# Design review of a nanobody against a Lahexavirus ATP-cone protein

The target was an ATP-cone domain-containing protein from Lahexavirus, possibly a single domain of it. Its site combined strands and loops with nearby helical residues, offering several valines and a phenylalanine among polar and charged side chains.

Target sequence: MVEVVNKGFQEPFDINRIIESVQTAMENAGYQDLQDALQIALEVQSKVLDKDVVSTEVLLDLVMERLMDLGNVYILKSYLLKSLGVPG

Starting nanobody sequence: QVQLVESGGGSVQAGGSLRLSCAASGSTFGIKGMGWYRQAPGKQRELVAAINDDGSIKYADFVKGRFTISRDNAKNTVYLQMNSLKPEDTAVYYCKALLPDPDDGRYYKSYWGQGTQVTVSS

Modelled complex:
Amino acid sequence: MVEVVNKGFQEPFDINRIIESVQTAMENAGYQDLQDALQIALEVQSKVLDKDVVSTEVLLDLVMERLMDLGNVYILKSYLLKSLGVPG
Amino acid sequence: QVQLVESGGGSVQAGGSLRLSCAASGSTFGIKGMGWYRQAPGKQRELVAAINDDGSIKYADFVKGRFTISRDNAKNTVYLQMNSLKPEDTAVYYCKALLPDPDDGRYYKSYWGQGTQVTVSS
Repeated sequence: MVEVVNKGFQEPFDINRIIESVQTAMENAGYQDLQDALQIALEVQSKVLDKDVVSTEVLLDLVMERLMDLGNVYILKSYLLKSLGVPG
Repeated sequence: QVQLVESGGGSVQAGGSLRLSCAASGSTFGIKGMGWYRQAPGKQRELVAAINDDGSIKYADFVKGRFTISRDNAKNTVYLQMNSLKPEDTAVYYCKALLPDPDDGRYYKSYWGQGTQVTVSS
């Protein structure tokens, strides 16, 4: 069972947090096909499922790679700004 | 190859104190955090206390100020001072260290000691 380390403390991996974050970025960007958020989250999960511990920074990188493949810069911008805690 | 060796366990009466030590040796570069877990018979292993590389500390709720975790970075050693011990603290106590995965440094691995028995009698 993969865990996530955030600021040095570990918690269970929760795919729903990724789905919600990506869906929010899609909604903020006016992107209609919200099913793509689930697909992105599943691809990220498949990448880390066999690992022991993954950092939130690595998870951010993996999601951003998938968002770049999707090719919508507004989703990517919205996702990154939220992940950095920039108000908006 | 990281090795963790716990010491300081034993038997005490309720209200007593013990000090656990855990020394990390071998490939210890980049320790992200260290901590103590415990497991009583028939129960799941649970966090007791952890300290990360920036010095931040977390205690389980049941500690309630009775235990104090500390670290000596020069020795890669973490300590658990356990005061006001109760029979319910009886368990095997395990040290854990979080280090970069040697196969892929983007990820981490948890390394565990063999455990040290703590027995608190009434």

All structures and binding outcomes here were computed predictions, not laboratory measurements. Numbering runs sequentially along each chain rather than by an antibody scheme, and residues belong to the nanobody unless marked as the target's. Each variant was made from the incumbent, the best design up to that point.

Variant 1. Tyr108 to Arg and Ser110 to Asn, both in CDR3, left predicted binding essentially unchanged. Arginine kept the backbone hydrogen bond and packing with target Val53 but lost target Val5. New contacts may have compensated: Asn110 hydrogen-bonded to target Gln10, and Lys109 met target Asp52. The starting design remained the incumbent.

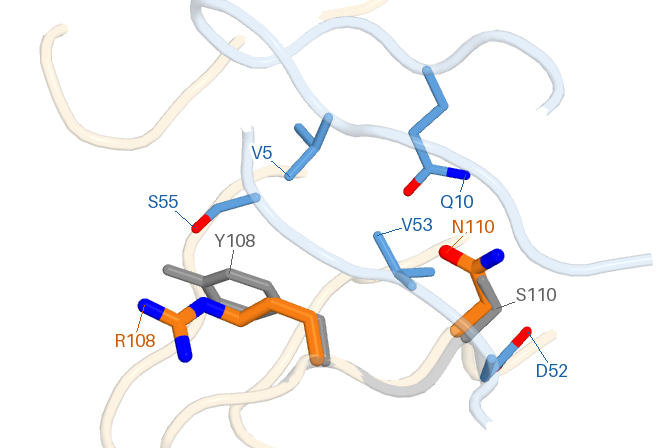
Tyr108 to Arg and Ser110 to Asn near target Val5, Gln10, Asp52 and Val53, with old side chains gray, new ones orange and target residues blue. Only one of the repeated predictions is pictured each time, with dashes for its possible hydrogen bonds; only those that persist from model to model count as bonds in the text.

Variant 2. Lys32 to Leu in CDR1, with Leu98 to Glu in CDR3, greatly reduced predicted binding. No reliable complex emerged. Lys32 had made no steady contact, whereas Leu98 had rested against target Val5, Gln10 and Val53, so a charge beside those valines was the likelier cause.

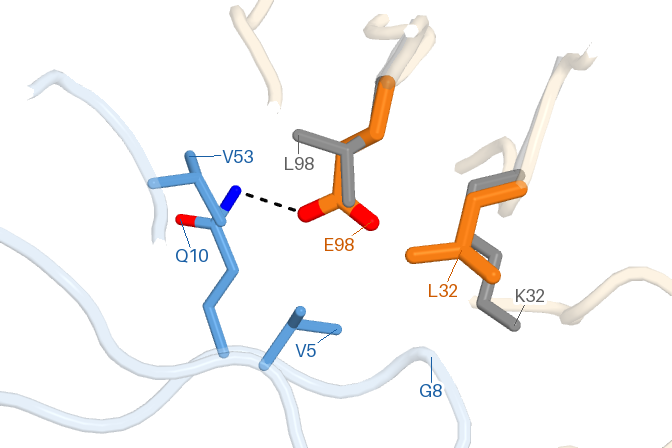
Leu98 to Glu and Lys32 to Leu, with target Val5, Gly8, Gln10 and Val53.

Variant 3. With Lys96 to Pro and Tyr108 to Pro in CDR3, predicted binding was sharply reduced. The nanobody could not be placed with confidence. Lys96 had hydrogen-bonded to target Gln10, and the Tyr108 backbone to that of target Val53. Proline lacks an amide hydrogen and restricts the backbone, so either replacement could have been disruptive.

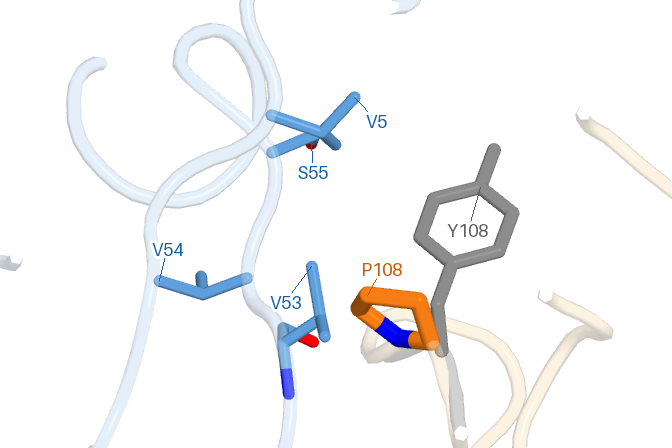
Tyr108 to Pro, overlaid on the earlier design's pose, near target Val5 and Val53.

Variant 4. Ser56 to Gly in CDR2 improved predicted binding, and this variant became the incumbent. Both residues only grazed target Phe9, so the contacts did not explain the gain. Glycine may have allowed a more favorable loop conformation.

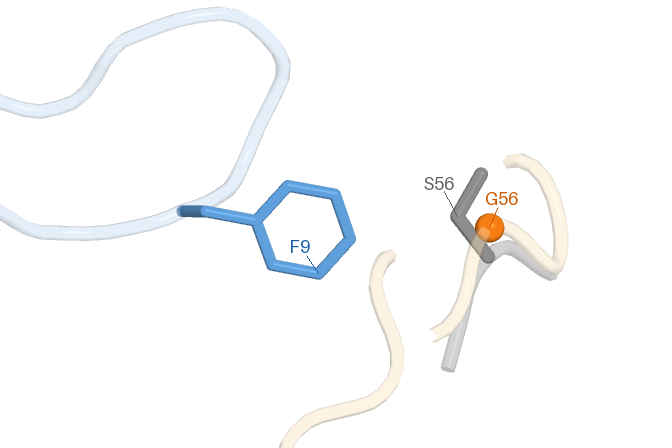
Ser56 to Gly beside target Phe9.

Variant 5. Asn52 to Met in CDR2 and Leu98 to Ser brought a large reduction in predicted binding. The modelled arrangement became uncertain. Asn52 had hydrogen-bonded to the backbone of target Lys7 and lain against target Gly8 and Phe9. Methionine lacks that amide, and serine offers little nonpolar surface to the target valines, so both could have contributed.

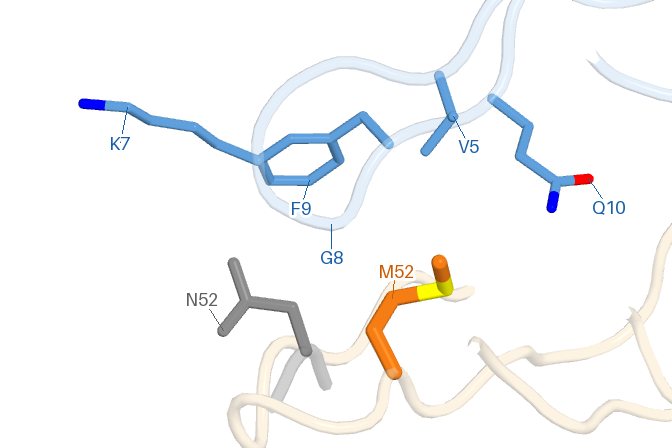
Asn52 to Met near target Lys7, Gly8 and Phe9.

Variant 6. Tyr107 to Gly in CDR3 greatly reduced predicted binding and left no dependable pose. The tyrosine had packed against target Lys51, Val54 and Val58. Removing its side chain probably uncovered that patch and may also have loosened the loop.

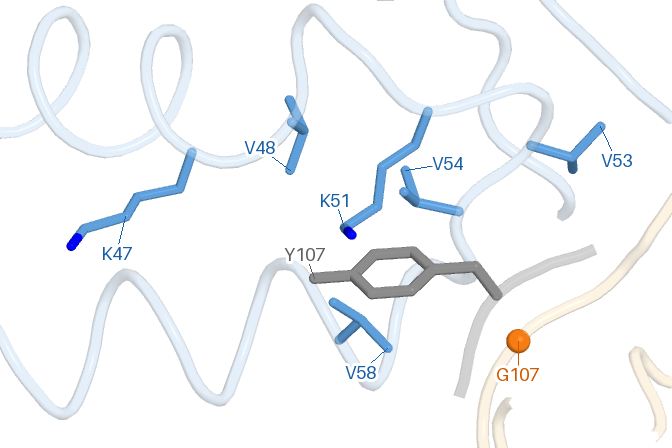
Tyr107 to Gly near target Lys51, Val54 and Val58.

Variant 7. After Lys58 to Val in CDR2, predicted binding was reduced. Both side chains touched target Phe9, leaving no clear explanation in the contacts. Lysine's long, flexible chain perhaps fitted the ring better than short, branched valine.

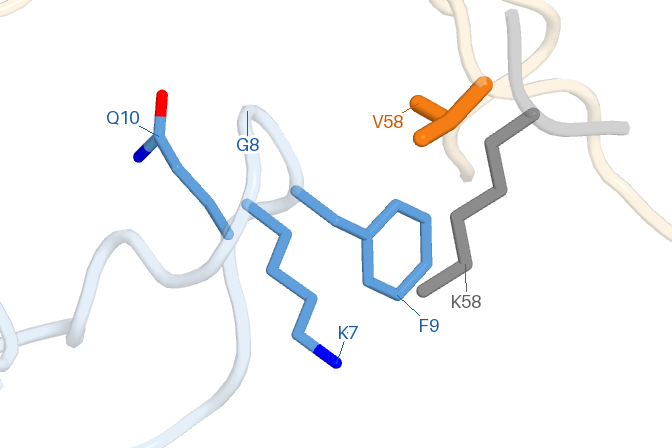
Lys58 to Val beside target Phe9 and its neighbors.

Variant 8. Tyr107 to Glu reduced predicted binding severely. No trustworthy pose remained. Although target Lys51 offered an opposite charge, a carboxylate was presumably a poor substitute for an aromatic ring against target Val54 and Val58.

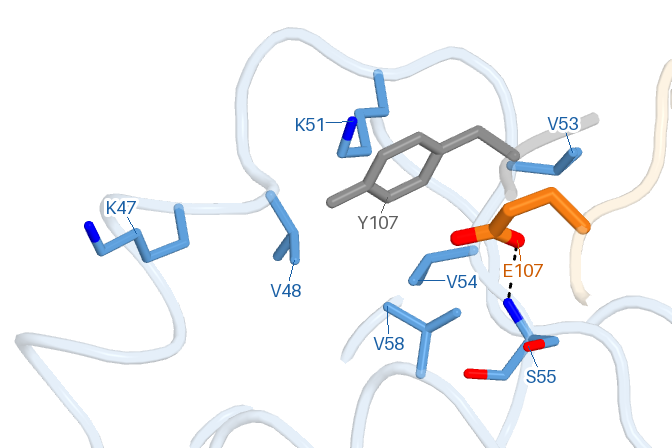
Tyr107 to Glu with target Lys47, Lys51, Val54 and Val58.

Variant 9. Arg106 to Leu and Ser110 to Thr, both in CDR3, improved predicted binding and joined Gly56 in the incumbent. Position 106 still only brushed target Val58, and position 110 kept its backbone hydrogen bond to target Asp52. Nearby, Asp104 gained a salt bridge to target Lys51. Removing arginine's charge may have encouraged that pairing, but neither replacement was tested alone.

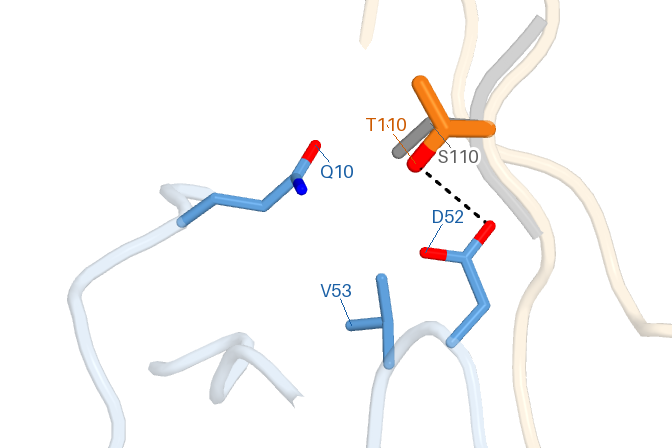
Ser110 to Thr near target Gln10, Asp52 and Val53.

Variant 10. Pairing Ile57 to Trp in CDR2 with Tyr107 to Thr greatly reduced predicted binding. Position 57 stayed in marginal contact with target Phe9. Thr107 retained target Lys51 but no longer reached target Val54 or Val58, making it the more plausible source of the loss.

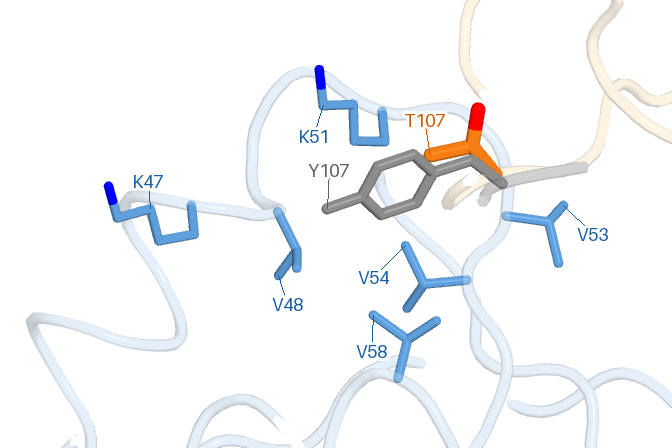
Tyr107 to Thr beside target Lys51, Val54 and Val58.

Variant 11. With Gly56 to Ile and Tyr107 to Leu, predicted binding was heavily reduced. The complex could not be modelled reliably. Leucine may have failed to fill the ring's place on the target, or isoleucine may have strained CDR2 near target Phe9; the pair did not separate these effects.

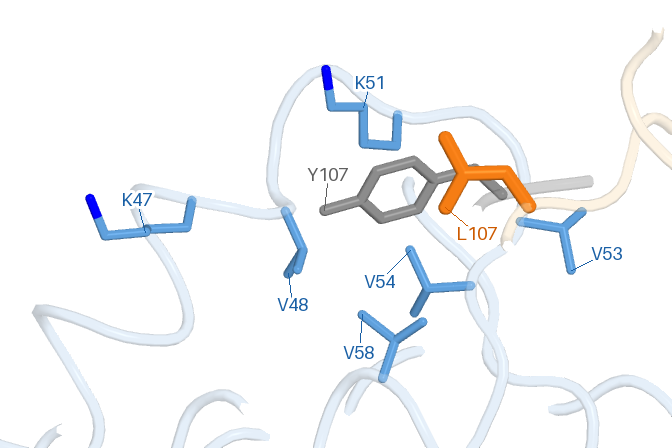
Tyr107 to Leu near target Lys51, Val54 and Val58.

Variant 12. Leu98 to Tyr and Asp104 to Gly in CDR3 greatly reduced predicted binding. Tyr98 hydrogen-bonded to the backbone of target Gly8 but lost target Val53. The salt bridge to target Lys51 disappeared, as did the incumbent's contact between Lys32 and target Gly8. Gains elsewhere, including a Lys96 salt bridge to target Glu3, apparently did not compensate.

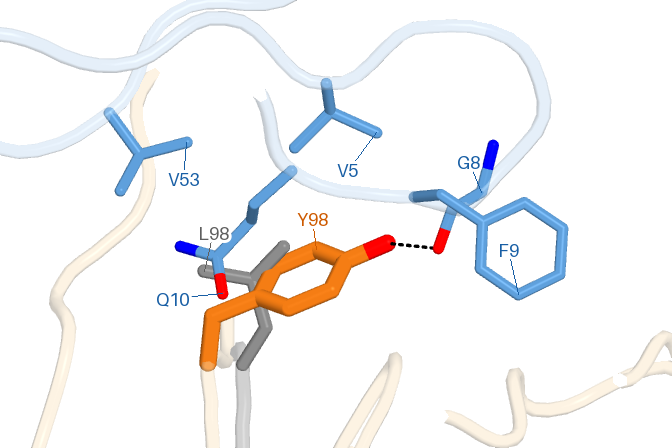
Leu98 to Tyr with target Val5, Gly8, Gln10 and Val53.

Variant 13. Ile57 to Leu and Leu98 to Phe reduced predicted binding. Position 57 again only skimmed target Phe9. Like tyrosine, Phe98 kept target Val5 and Gln10 but lost target Val53, while Lys32 left target Gly8 and Lys96 paired with target Glu3. The repeated pattern suggested that a ring fitted here less well than leucine.

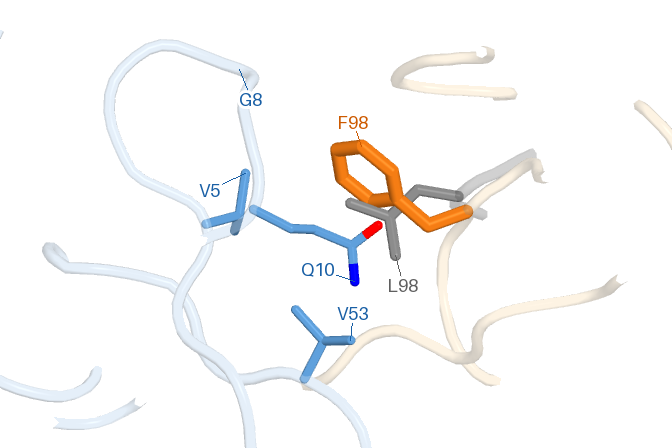
Leu98 to Phe among target Val5, Gly8, Gln10 and Val53.

Variant 14. Tyr108 to Thr caused a large reduction in predicted binding. Threonine kept its backbone bond and packing with target Val53 but lost target Val5. Lys32, Leu98 and Asp104 also parted from target Gly8, Val53 and Lys51, respectively. Since variant 1 had tolerated losing target Val5, this wider loosening seemed the better explanation.

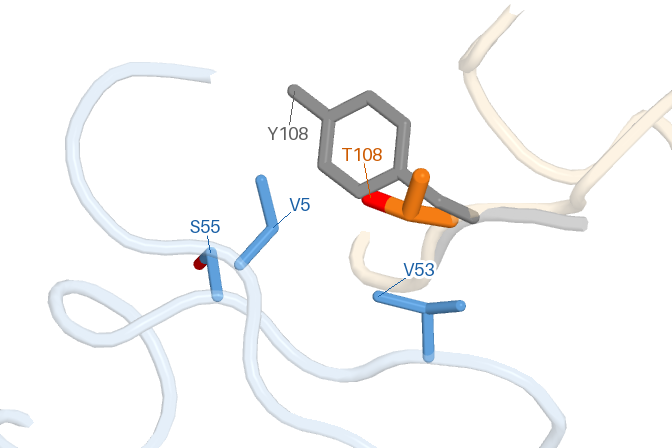
Tyr108 to Thr near target Val5, Val53 and Ser55.

Variant 15. Tyr107 to Gln reduced predicted binding. Glutamine stayed against target Lys51, now joined by Leu106, and hydrogen-bonded to the backbone of target Asp52, but lost target Val54 and Val58. Its neutral amide and the new contacts may explain why it cost less than glutamate had.

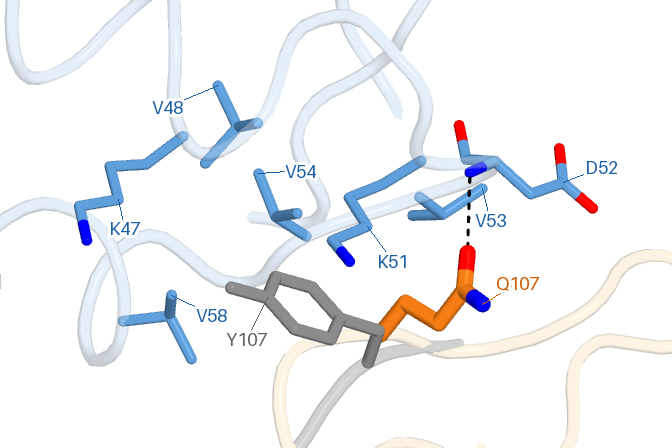
Tyr107 to Gln with target Lys51, Asp52, Val54 and Val58.

Variant 16. After Asn52 to Pro and Tyr107 to Asn, predicted binding was greatly reduced. The nanobody shifted on the target. Pro52 lost the hydrogen bond to target Lys7, while Asn107 traded target Val54 and Val58 for hydrogen bonds to the backbone of target Asp52 and Val53. Asp104 and Leu106 gained packing, but positions 50 and 52 left target Phe9, and Leu98 left target Gln10.

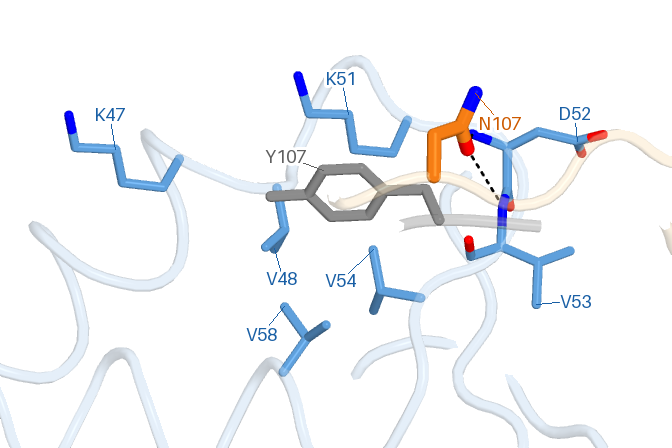
Tyr107 to Asn near target Lys51, Asp52, Val53, Val54 and Val58.

Variant 17. Ala50 to Asp in CDR2 left predicted binding about the same and was not kept. Aspartate still lay against target Phe9, and Thr110 gained a hydrogen bond to target Gln10. This position appeared to tolerate a small charged residue.

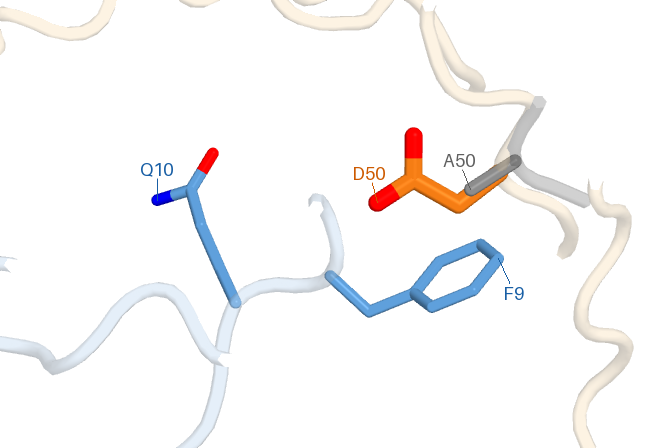
Ala50 to Asp beside target Phe9 and Gln10.

Variant 18. With Lys96 to Leu and Thr110 to Arg, predicted binding was effectively unchanged, and the incumbent stood. Leu96 lost the hydrogen bond to target Gln10. Arg110 kept the backbone bond to target Asp52, added a salt bridge to it, and spread across target Glu3, Gln10 and Val53. Gain and loss may have cancelled.

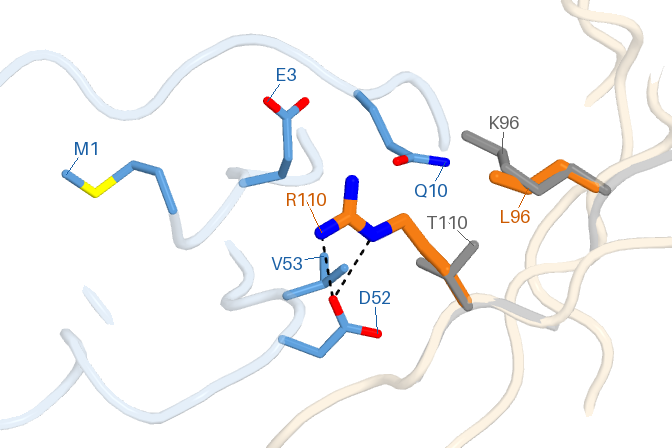
Thr110 to Arg and Lys96 to Leu, with target Glu3, Gln10, Asp52 and Val53.

The best design was variant 9, carrying Ser56 to Gly, Arg106 to Leu and Ser110 to Thr. Its predicted binding was greatly improved over the start, and its interface was modelled with confidence.

Final nanobody sequence: QVQLVESGGGSVQAGGSLRLSCAASGSTFGIKGMGWYRQAPGKQRELVAAINDDGGIKYADFVKGRFTISRDNAKNTVYLQMNSLKPEDTAVYYCKALLPDPDDGLYYKTYWGQGTQVTVSS

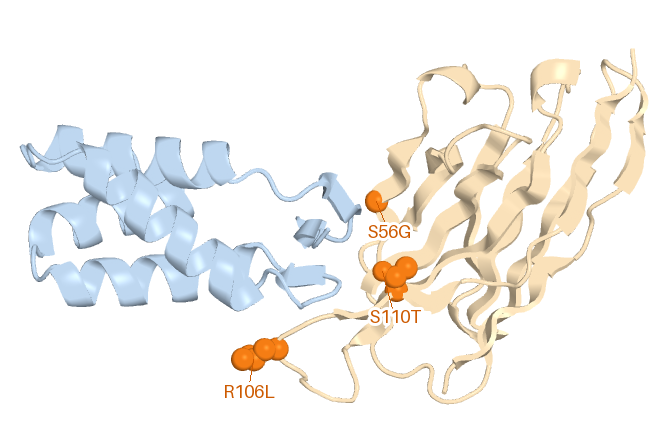
The whole final complex, with the target pale blue, the nanobody pale orange and side chains differing from the start as orange spheres.

The predictions favored a CDR3 that covered the target's valines: leucine at 98 against target Val5 and Val53, tyrosine at 107 across target Lys51, Val54 and Val58, and tyrosine at 108 with its backbone bonded to target Val53. Polar links surrounded this core, from Asn52, Lys96, Asp104 and Thr110 to target Lys7, Gln10, Lys51 and Asp52, respectively. Near target Phe9, glycine was preferred at 56 and lysine over valine at 58. Leu106 and Thr110 were favored as a pair, and positions 50 and 110 appeared to allow some variety.

The predictions argued against replacing Tyr107, even where new hydrogen bonds formed, and against threonine at 108. Acidic, small polar or aromatic residues at 98, methionine at 52, and proline at 52, 96 or 108 were also disfavored, although each was seen only alongside a second replacement.